# Substitutions in a minibinder against a MULE domain-containing protein

The target was a MULE domain-containing protein from Araneoidea.

Target sequence: MKAEDFLLVIMNASQKDMLKFYGNDTICLDFTHRMNAYGFDLATLLVLDDKREGYPAAFILSNRQDSTALKLAFAAIKDHTCIAPKALMTDDTESFF

Starting binder sequence: QDTELFKFVRIPSIYAYRIRIFIVNPDGSEIYIFEIENDKNDPGQPSYDFLIKGVNIKAKIIPDYKNGQEEIDIDLNKKKKKRQ

This is the structural model for those sequences.
């Protein structure tokens, strides 16, 4: 990431617990675009609970949504939660693993 | 230092708190992004792990429109500030 790049990952305690419990199988990424003066976009990391319903377990804000920025976000999440997901589901064409 | 990039609004309920996160544009306009639900068993100041490279960010938690504000210092990776 360059010096002007921005990457923020937000998780609360409940989100970390959900990642620890459900984040070692399939996780999903959802992308949301919101107009703002900074060019920030939102990516939401979802885990699937026992009912196969998506739970938003981490929020990722960045001025970039390319594979480099998202790999850094995943590395940060893995460092703090120690998850090792088996699969990632996304609409993006790029690999994040 | 005093740049308010994000605004967190805490919406209390009987069983939980919801935190709405807004981006604050330079003109002061606020863009809703997402909402996080906290358990009522969380501390009175919800802790958020902000996992970021190279930026110090100050954020405010505002419990609701009429009940004032709470601030969270975001303790980010200590490399360099990138948002000056």
């Amino acid at each position: 990431m360059k010096a002007e790049d921005f990457l923020l990952v937000i998780m609360n305690a409940s989100q970390k617990d959900m990642l620890k419990f459900y984040g070692n199988d399939t996780i999903c990424l959802d992308f949301t675009h919101r107009m703002n003066a900074y060019g920030f976009d939102l990516a939401t990391l979802l885990v699937l609970d026992d009912k196969r319903e998506g739970y938003p377990a981490a929020f990722i804000l960045s001025n970039r949504q390319d594979s480099t920025a998202l790999k850094l976000a995943f590395a940060a999440i893995k460092d703090h939660t120690c998850i090792a997901p088996k699969a990632l589901m996304t609409d993006d064409t790029e690999s994040f693993f | 230092q005093d740049t308010e990039l994000f605004k967190f609004v805490r919406i209390p309920s009987i069983y939980a708190y919801r935190i709405r996160i807004f981006i604050v544009n330079p003109d002061g306009s606020e863009i809703y992004i997402f909402e996080i639900e906290n358990d009522k068993n969380d501390p009175g100041q919800p802790s958020y792990d902000f996992l970021i490279k190279g930026v110090n960010i100050k954020a405010k938690i505002i419990p609701d429109y009429k009940n004032g504000q709470e601030e969270i210092d975001i303790d980010l990776n200590k490399k360099k500030k990138k948002r000056q």

Binding was never measured; all structures and outcomes here are computed predictions.

1. According to the prediction, Phe34Leu/Asn38Gln/Tyr48Phe left the binder about as good at holding the target, and the starting design remained the running best. Leu34 kept the phenylalanine's contacts with target Leu42 and Phe59 but not Ile10 or Leu61. Gln38 lost a hydrogen bond to target Asn12, and position 48 stayed peripheral.

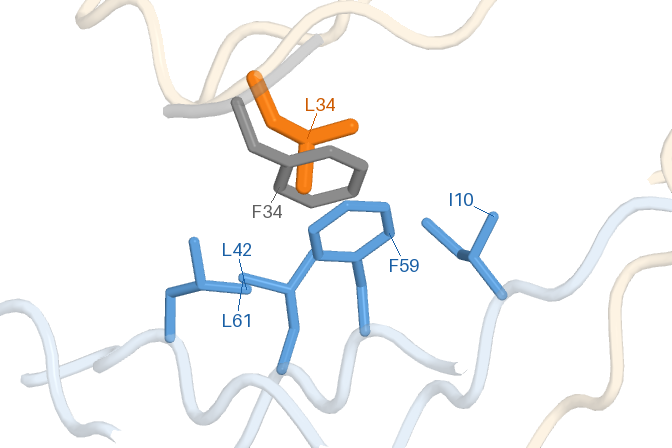
Phe34Leu beside target Ile10, Leu42, Phe59 and Leu61, with the old side chain gray, the new orange and target residues blue. Each close-up shows one of several predicted models, with close polar atoms joined by dashes; the description keeps to bonds found in a majority of the models.

2. With Arg83Leu, predicted engagement was greatly enhanced, and this variant became the running best. Neither side chain at this loop position held the target, so direct contacts did not explain the gain. The pose shifted, moving binder Phe6 from target Phe6 and Leu8 to target Leu7, Leu72 and Ala76.

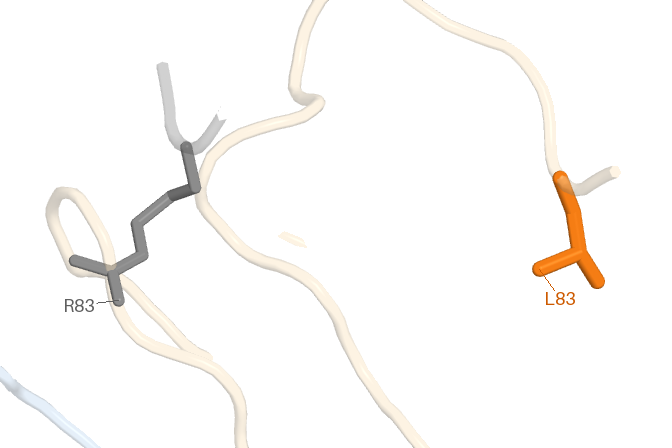
Arg83Leu, with the old binder laid onto the new pose and no target residue close enough to draw.

3. For Tyr32Leu/Phe34Tyr, modelled association was favored over the running best, and both substitutions were kept. Strand position 32 had no lasting contact before or after. Tyr34 retained target Ile10 and Leu61 while leaving Leu42 and Phe59, and binder Tyr48 settled against target Ile10. This comparison could not separate the two substitutions.

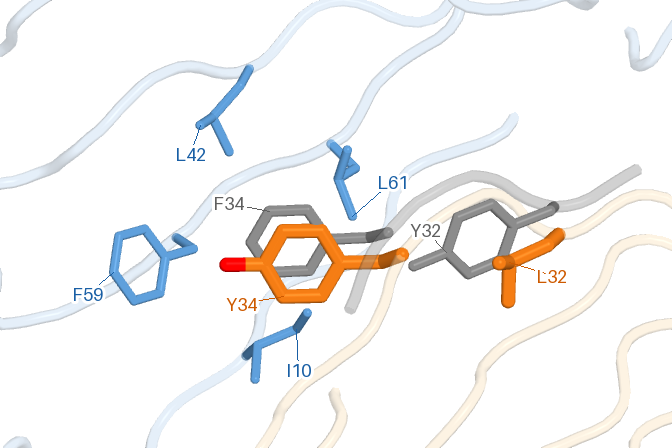
Tyr32Leu/Phe34Tyr with target Ile10, Leu42, Phe59 and Leu61.

4. The binder carrying Ile31Glu/Gly44Lys/Val55Arg outperformed the running best in predicted binding and replaced it. Glu31 gave up contact with target Tyr38, and position 44 stayed off the interface. Where Val55 had only brushed the target, Arg55 formed a backbone hydrogen bond with target Asp5, possibly helping by extending the neighboring strand pairing.

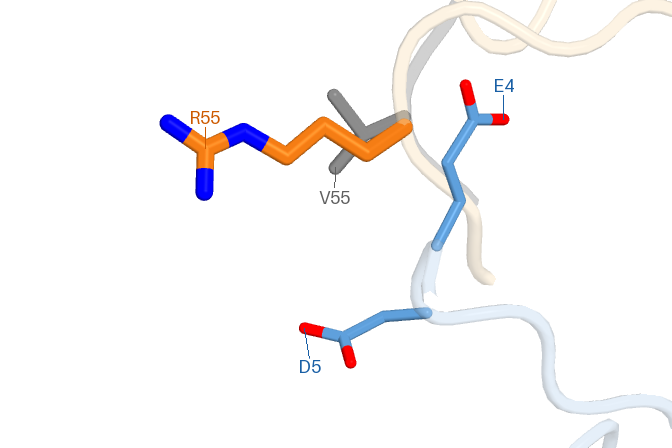
Val55Arg beside target Glu4 and Asp5.

5. The Thr3Ile/Phe8Tyr/Lys53Ser variant was predicted to engage less strongly than the running best and was dropped. Ile3 lost contact with target Asp79, while Tyr8 still met target His80 and Ser53 kept the backbone bond to target Leu7. Binder Gln45 also lost contacts, so no single cause stood out.

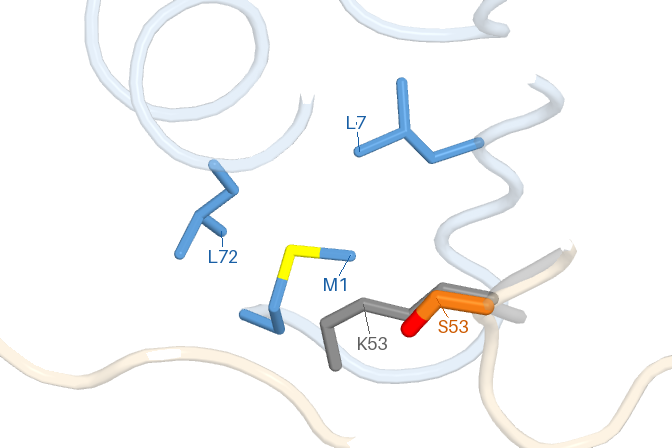
Lys53Ser with target Met1, Leu7 and Leu72.

6. In the prediction, Tyr34Ala/Leu51Arg/Arg55His made the binder far worse at holding the target and was rejected. No reliable pose emerged. Plausibly, alanine removed the ring covering target Ile10 and Leu61, while arginine put charge where Leu51 had nestled among target Val9, Met11, Ala76 and His80.

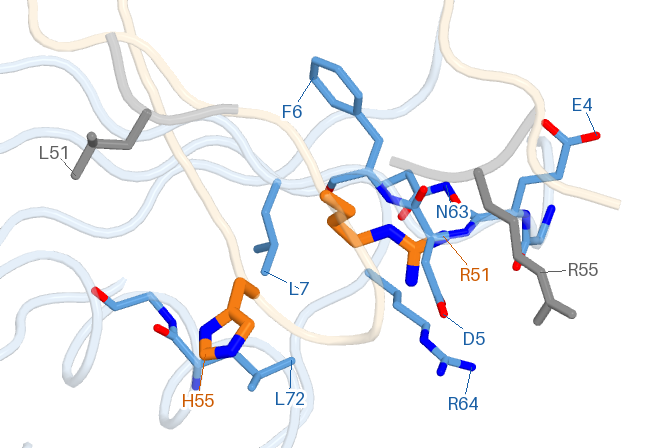
Leu51Arg/Arg55His laid onto the earlier pose, with target residues including Asp5, Leu7 and Leu72.

7. With Tyr34Asp/Phe50Ser/Lys53Gln, engagement was expected to be severely impaired, and the running best stood. The binder could not be placed with confidence. Its Tyr34 and Phe50 had together covered target Leu8, Ile10 and Leu61, a hydrophobic surface that small polar side chains would probably shield poorly.

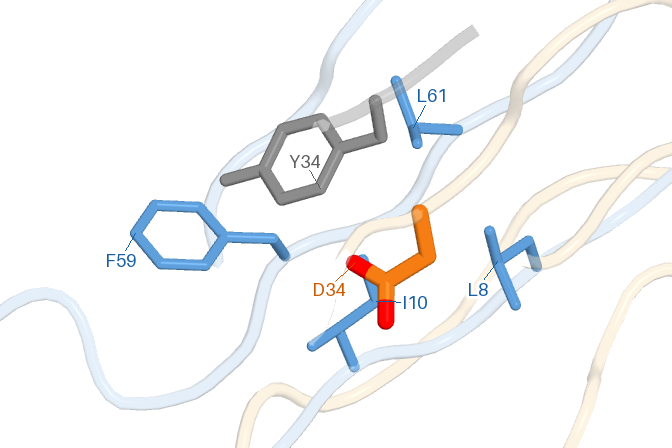
Tyr34Asp laid onto the earlier pose, with target Leu8, Ile10, Phe59 and Leu61.

8. For Gln45Pro, computed association was disfavored relative to the running best, which was retained. From its loop, Gln45 had touched target Asn12 and hydrogen-bonded to Ala13 and Ser14; proline kept none of this. Proline also restricts the backbone, so either lost contacts or altered loop shape could have been responsible.

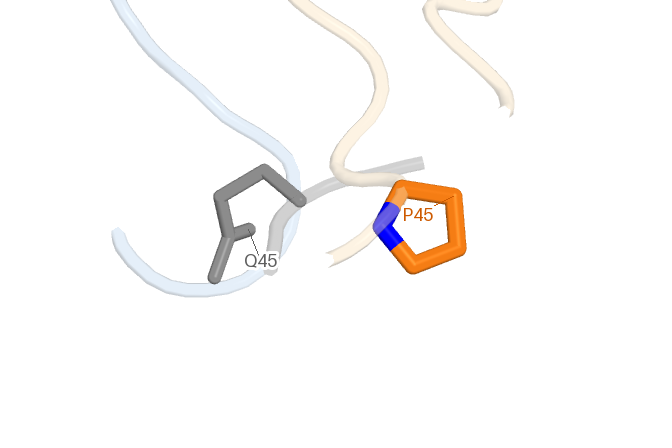
Gln45Pro, with the old binder laid onto the new pose and no target residue near enough to show.

9. The binder carrying Tyr34Phe fell far below the running best in predicted binding and was discarded. Removing just the hydroxyl from the ring against target Ile10 and Leu61 left no dependable pose. The contacts did not explain this, as Tyr34 had shown no hydrogen bond to the target. Earlier designs had accommodated phenylalanine, suggesting that the preference depended on the surrounding sequence.

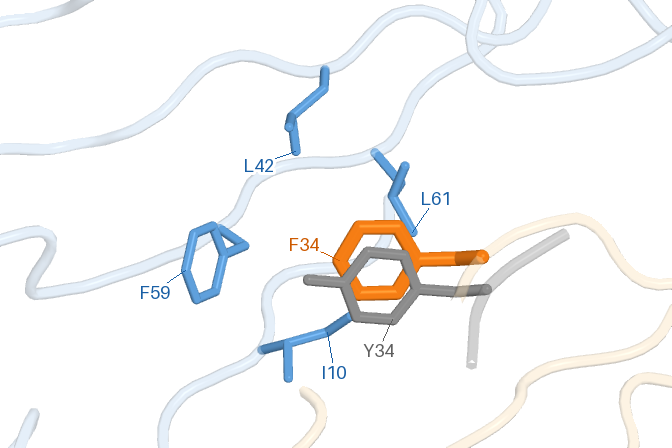
Tyr34Phe with target Ile10, Leu42, Phe59 and Leu61.

10. The Phe6Tyr/Asn25Leu/Pro46Met variant engaged far less strongly than the running best in the model and was dropped. Tyr6 kept target Ala76 and hydrogen-bonded to Asp79 but left Leu7 and Leu72, perhaps a poor trade for hydrophobic burial. Position 25 remained unengaged, while Met46 lost target Ala13 and binder Gln45 lost hydrogen bonds, leaving the cause uncertain.

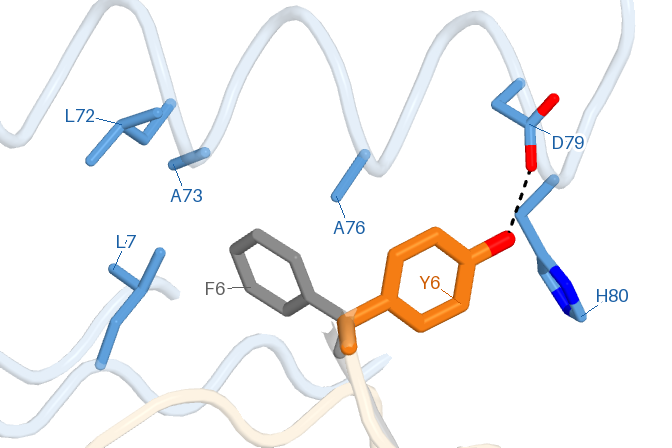
Phe6Tyr with target Leu7, Leu72, Ala76 and Asp79.

11. According to the prediction, Gln45Met made the binder about equally good at holding the target; it was not adopted. Methionine lost all the glutamine's contacts, while binder Pro46 moved from target Ala13 to Asn12. Those hydrogen bonds therefore looked dispensable, and proline's earlier penalty more likely reflected backbone restriction.

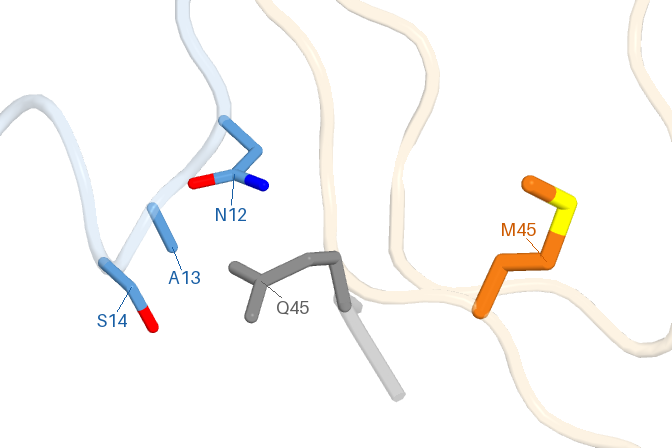
Gln45Met with target Asn12, Ala13 and Ser14.

12. With Lys53Tyr, predicted engagement was roughly preserved, and the running best stayed. This strand position kept its backbone hydrogen bond to target Leu7, and the ring added packing against target Asp5 and Leu7. Extra contact thus brought no evident benefit.

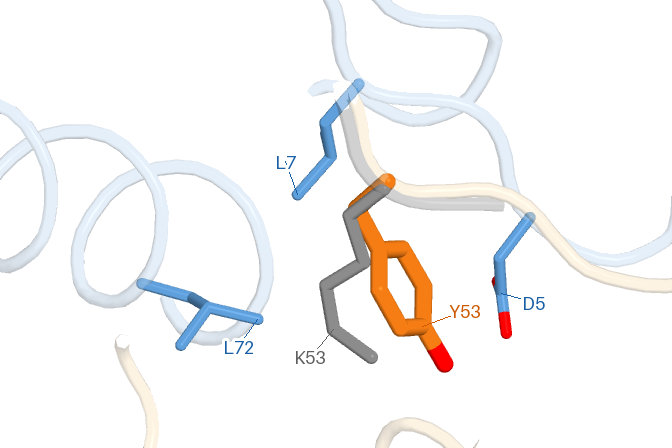
Lys53Tyr with target Asp5, Leu7 and Leu72.

13. For Asn25Phe/Ser47Asn/Gly54Asn, modelled association was less favorable than for the running best, so none was kept. Position 25 stayed out of contact, Asn47 preserved the backbone bond to target Ala13, and Asn54 leaned on target Phe6, which glycine had only grazed. Contacts with target Met1 appeared, but binder Ile33 and Gln45 lost others, obscuring the cause.

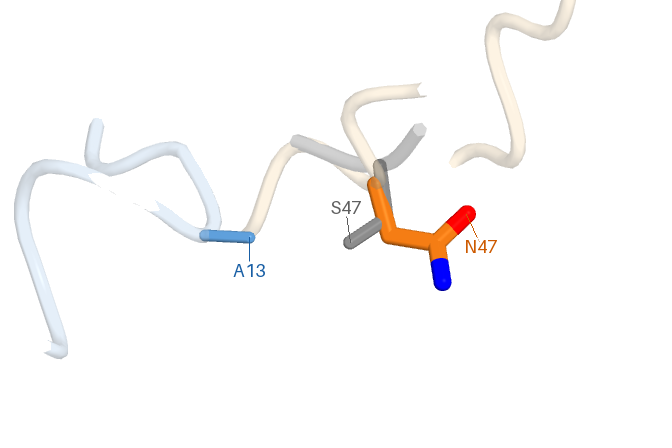
Ser47Asn beside target Ala13.

14. The binder carrying Lys53Val underperformed the running best in predicted binding and was set aside. Valine kept the backbone bond to target Leu7 and added packing there, but binder Phe6 lost target Leu7 and Leu72, and binder Ile21 lost target Leu8. Since bulkier tyrosine was tolerated, valine's branching near the backbone may have disturbed neighboring packing.

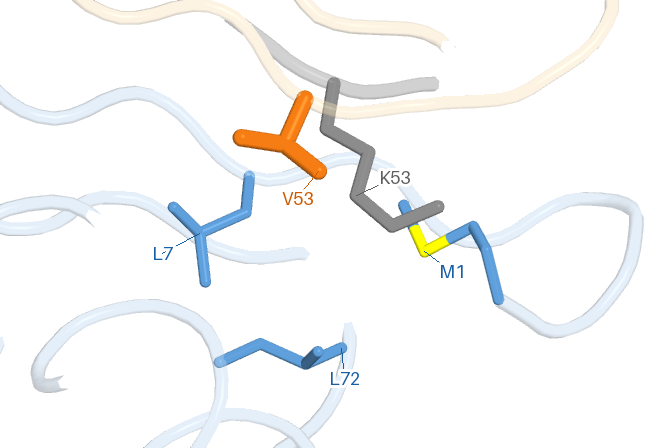
Lys53Val with target Met1, Leu7 and Leu72.

15. The Tyr34Val variant was computed to engage far less strongly than the running best and was rejected. Valine met target Leu42 instead of Ile10 and Leu61, and the pose shifted, separating binder Ile21 from target Leu8 and breaking the bond between binder Arg55 and target Asp5. As with phenylalanine, hydrophobicity alone seemed insufficient in this background.

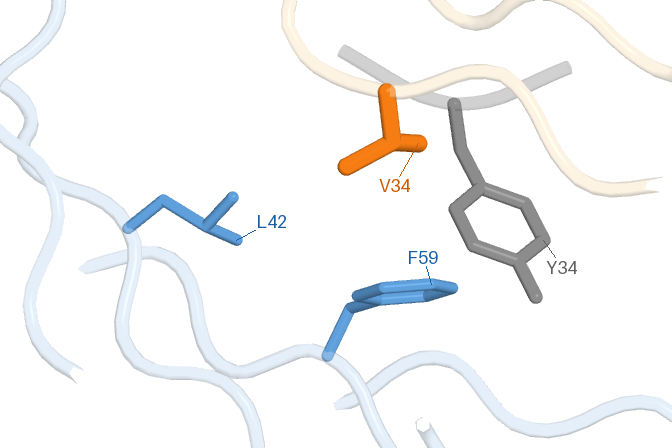
Tyr34Val with target Leu42 and Phe59, the old binder laid onto the new pose.

16. By the prediction, Phe6Tyr/Phe50Tyr/Ile57Val left the binder much worse at holding the target and was discarded. There was no trustworthy pose. The added hydroxyls may have been costly where binder Phe6 had met target Leu7 and Leu72 and binder Phe50 had covered target Leu8 and Ile10. Val57 also shortened a side chain that had reached target Glu4 and Phe6.

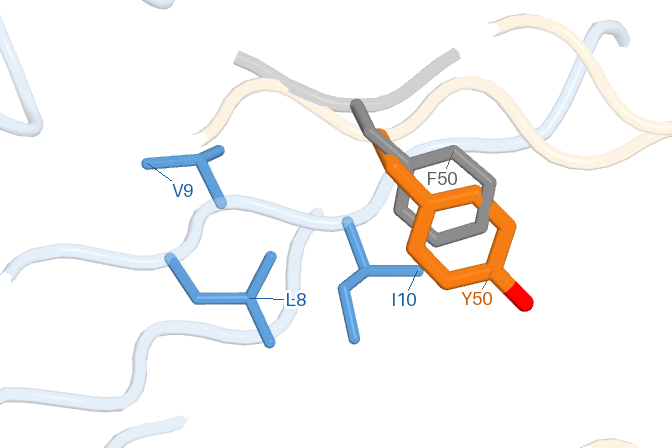
Phe50Tyr with target Leu8, Val9 and Ile10.

17. With Ile33Leu/Tyr48Ile, engagement was expected to be impaired, and neither substitution was carried forward. Leu33 retained contact with target Phe6 and Phe40, whereas Ile48 only skimmed target Ile10 and Asn12, where tyrosine had rested. Losing that ring was a plausible cause, though it was not tested alone.

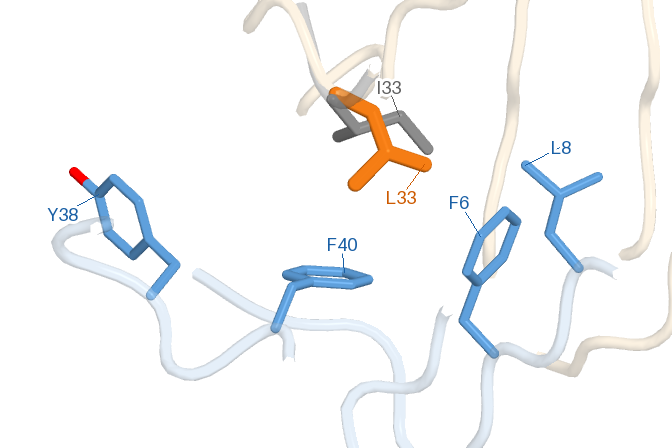
Ile33Leu with target Phe6, Leu8, Tyr38 and Phe40.

18. For Asp2Asn/Glu31Ala/Asp49Phe, predicted association was strongly disfavored relative to the running best, which stood. Position 2 remained unengaged, and Ala31 gained contact with target Tyr38. Phe49 kept the backbone bond to target Met11 and lay against Asn12, Ala13 and Lys16, but forfeited aspartate's salt bridge to target Lys16 and hydrogen bond to His80. These polar losses may have outweighed the added packing.

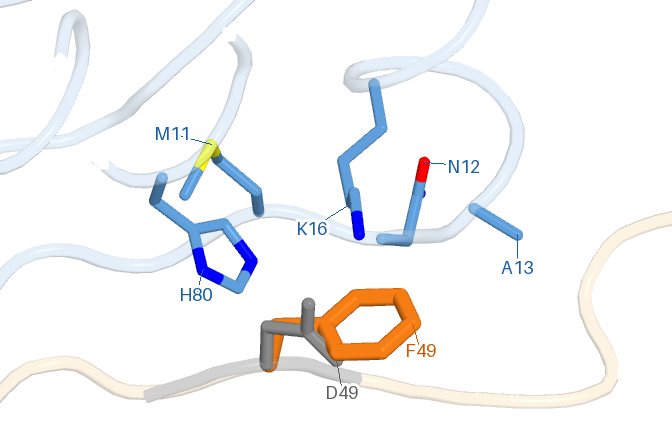
Asp49Phe with target Met11, Asn12, Ala13, Lys16 and His80.

The overall best was variant 4, carrying Ile31Glu/Tyr32Leu/Phe34Tyr/Gly44Lys/Val55Arg/Arg83Leu. It was predicted to bind far better than the starting design, with a confidently modelled interface.

Final binder sequence: QDTELFKFVRIPSIYAYRIRIFIVNPDGSEELIYEIENDKNDPKQPSYDFLIKGRNIKAKIIPDYKNGQEEIDIDLNKKKKKLQ

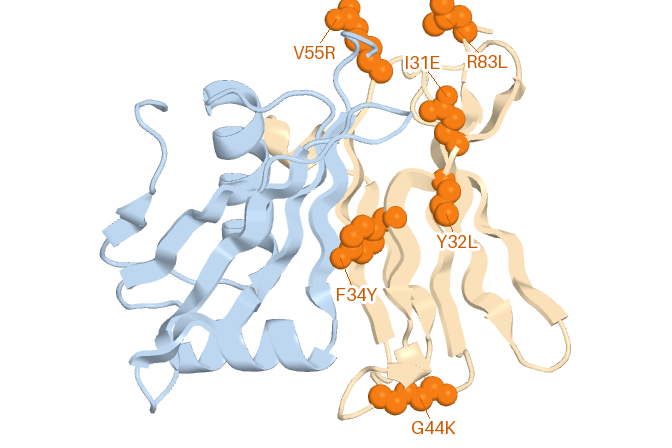
The final complex, with the target pale blue, the binder pale orange and side chains differing from the start as orange spheres.

The predictions favored a binder that paired with the target's strand, the backbones of binder residues 47, 49, 51, 53 and 55 bonding to target Ala13, Met11, Val9, Leu7 and Asp5. Hydrophobic side chains flanked this pairing: binder Tyr48, Phe50 and Ile52 together covered target Ile10, Leu8 and Phe6, while binder Phe6 and Leu51 reached the target helix around Ala76.

Single substitutions most clearly supported Tyr34 and, although it made no steady contact, Leu83. Grouped substitutions suggested keeping an acid at binder position 49 opposite target Lys16, a ring at 48, and nonpolar side chains at 6, 50 and 51. The predictions disfavored replacing Tyr34, even with phenylalanine, and introducing proline at 45 or valine at 53.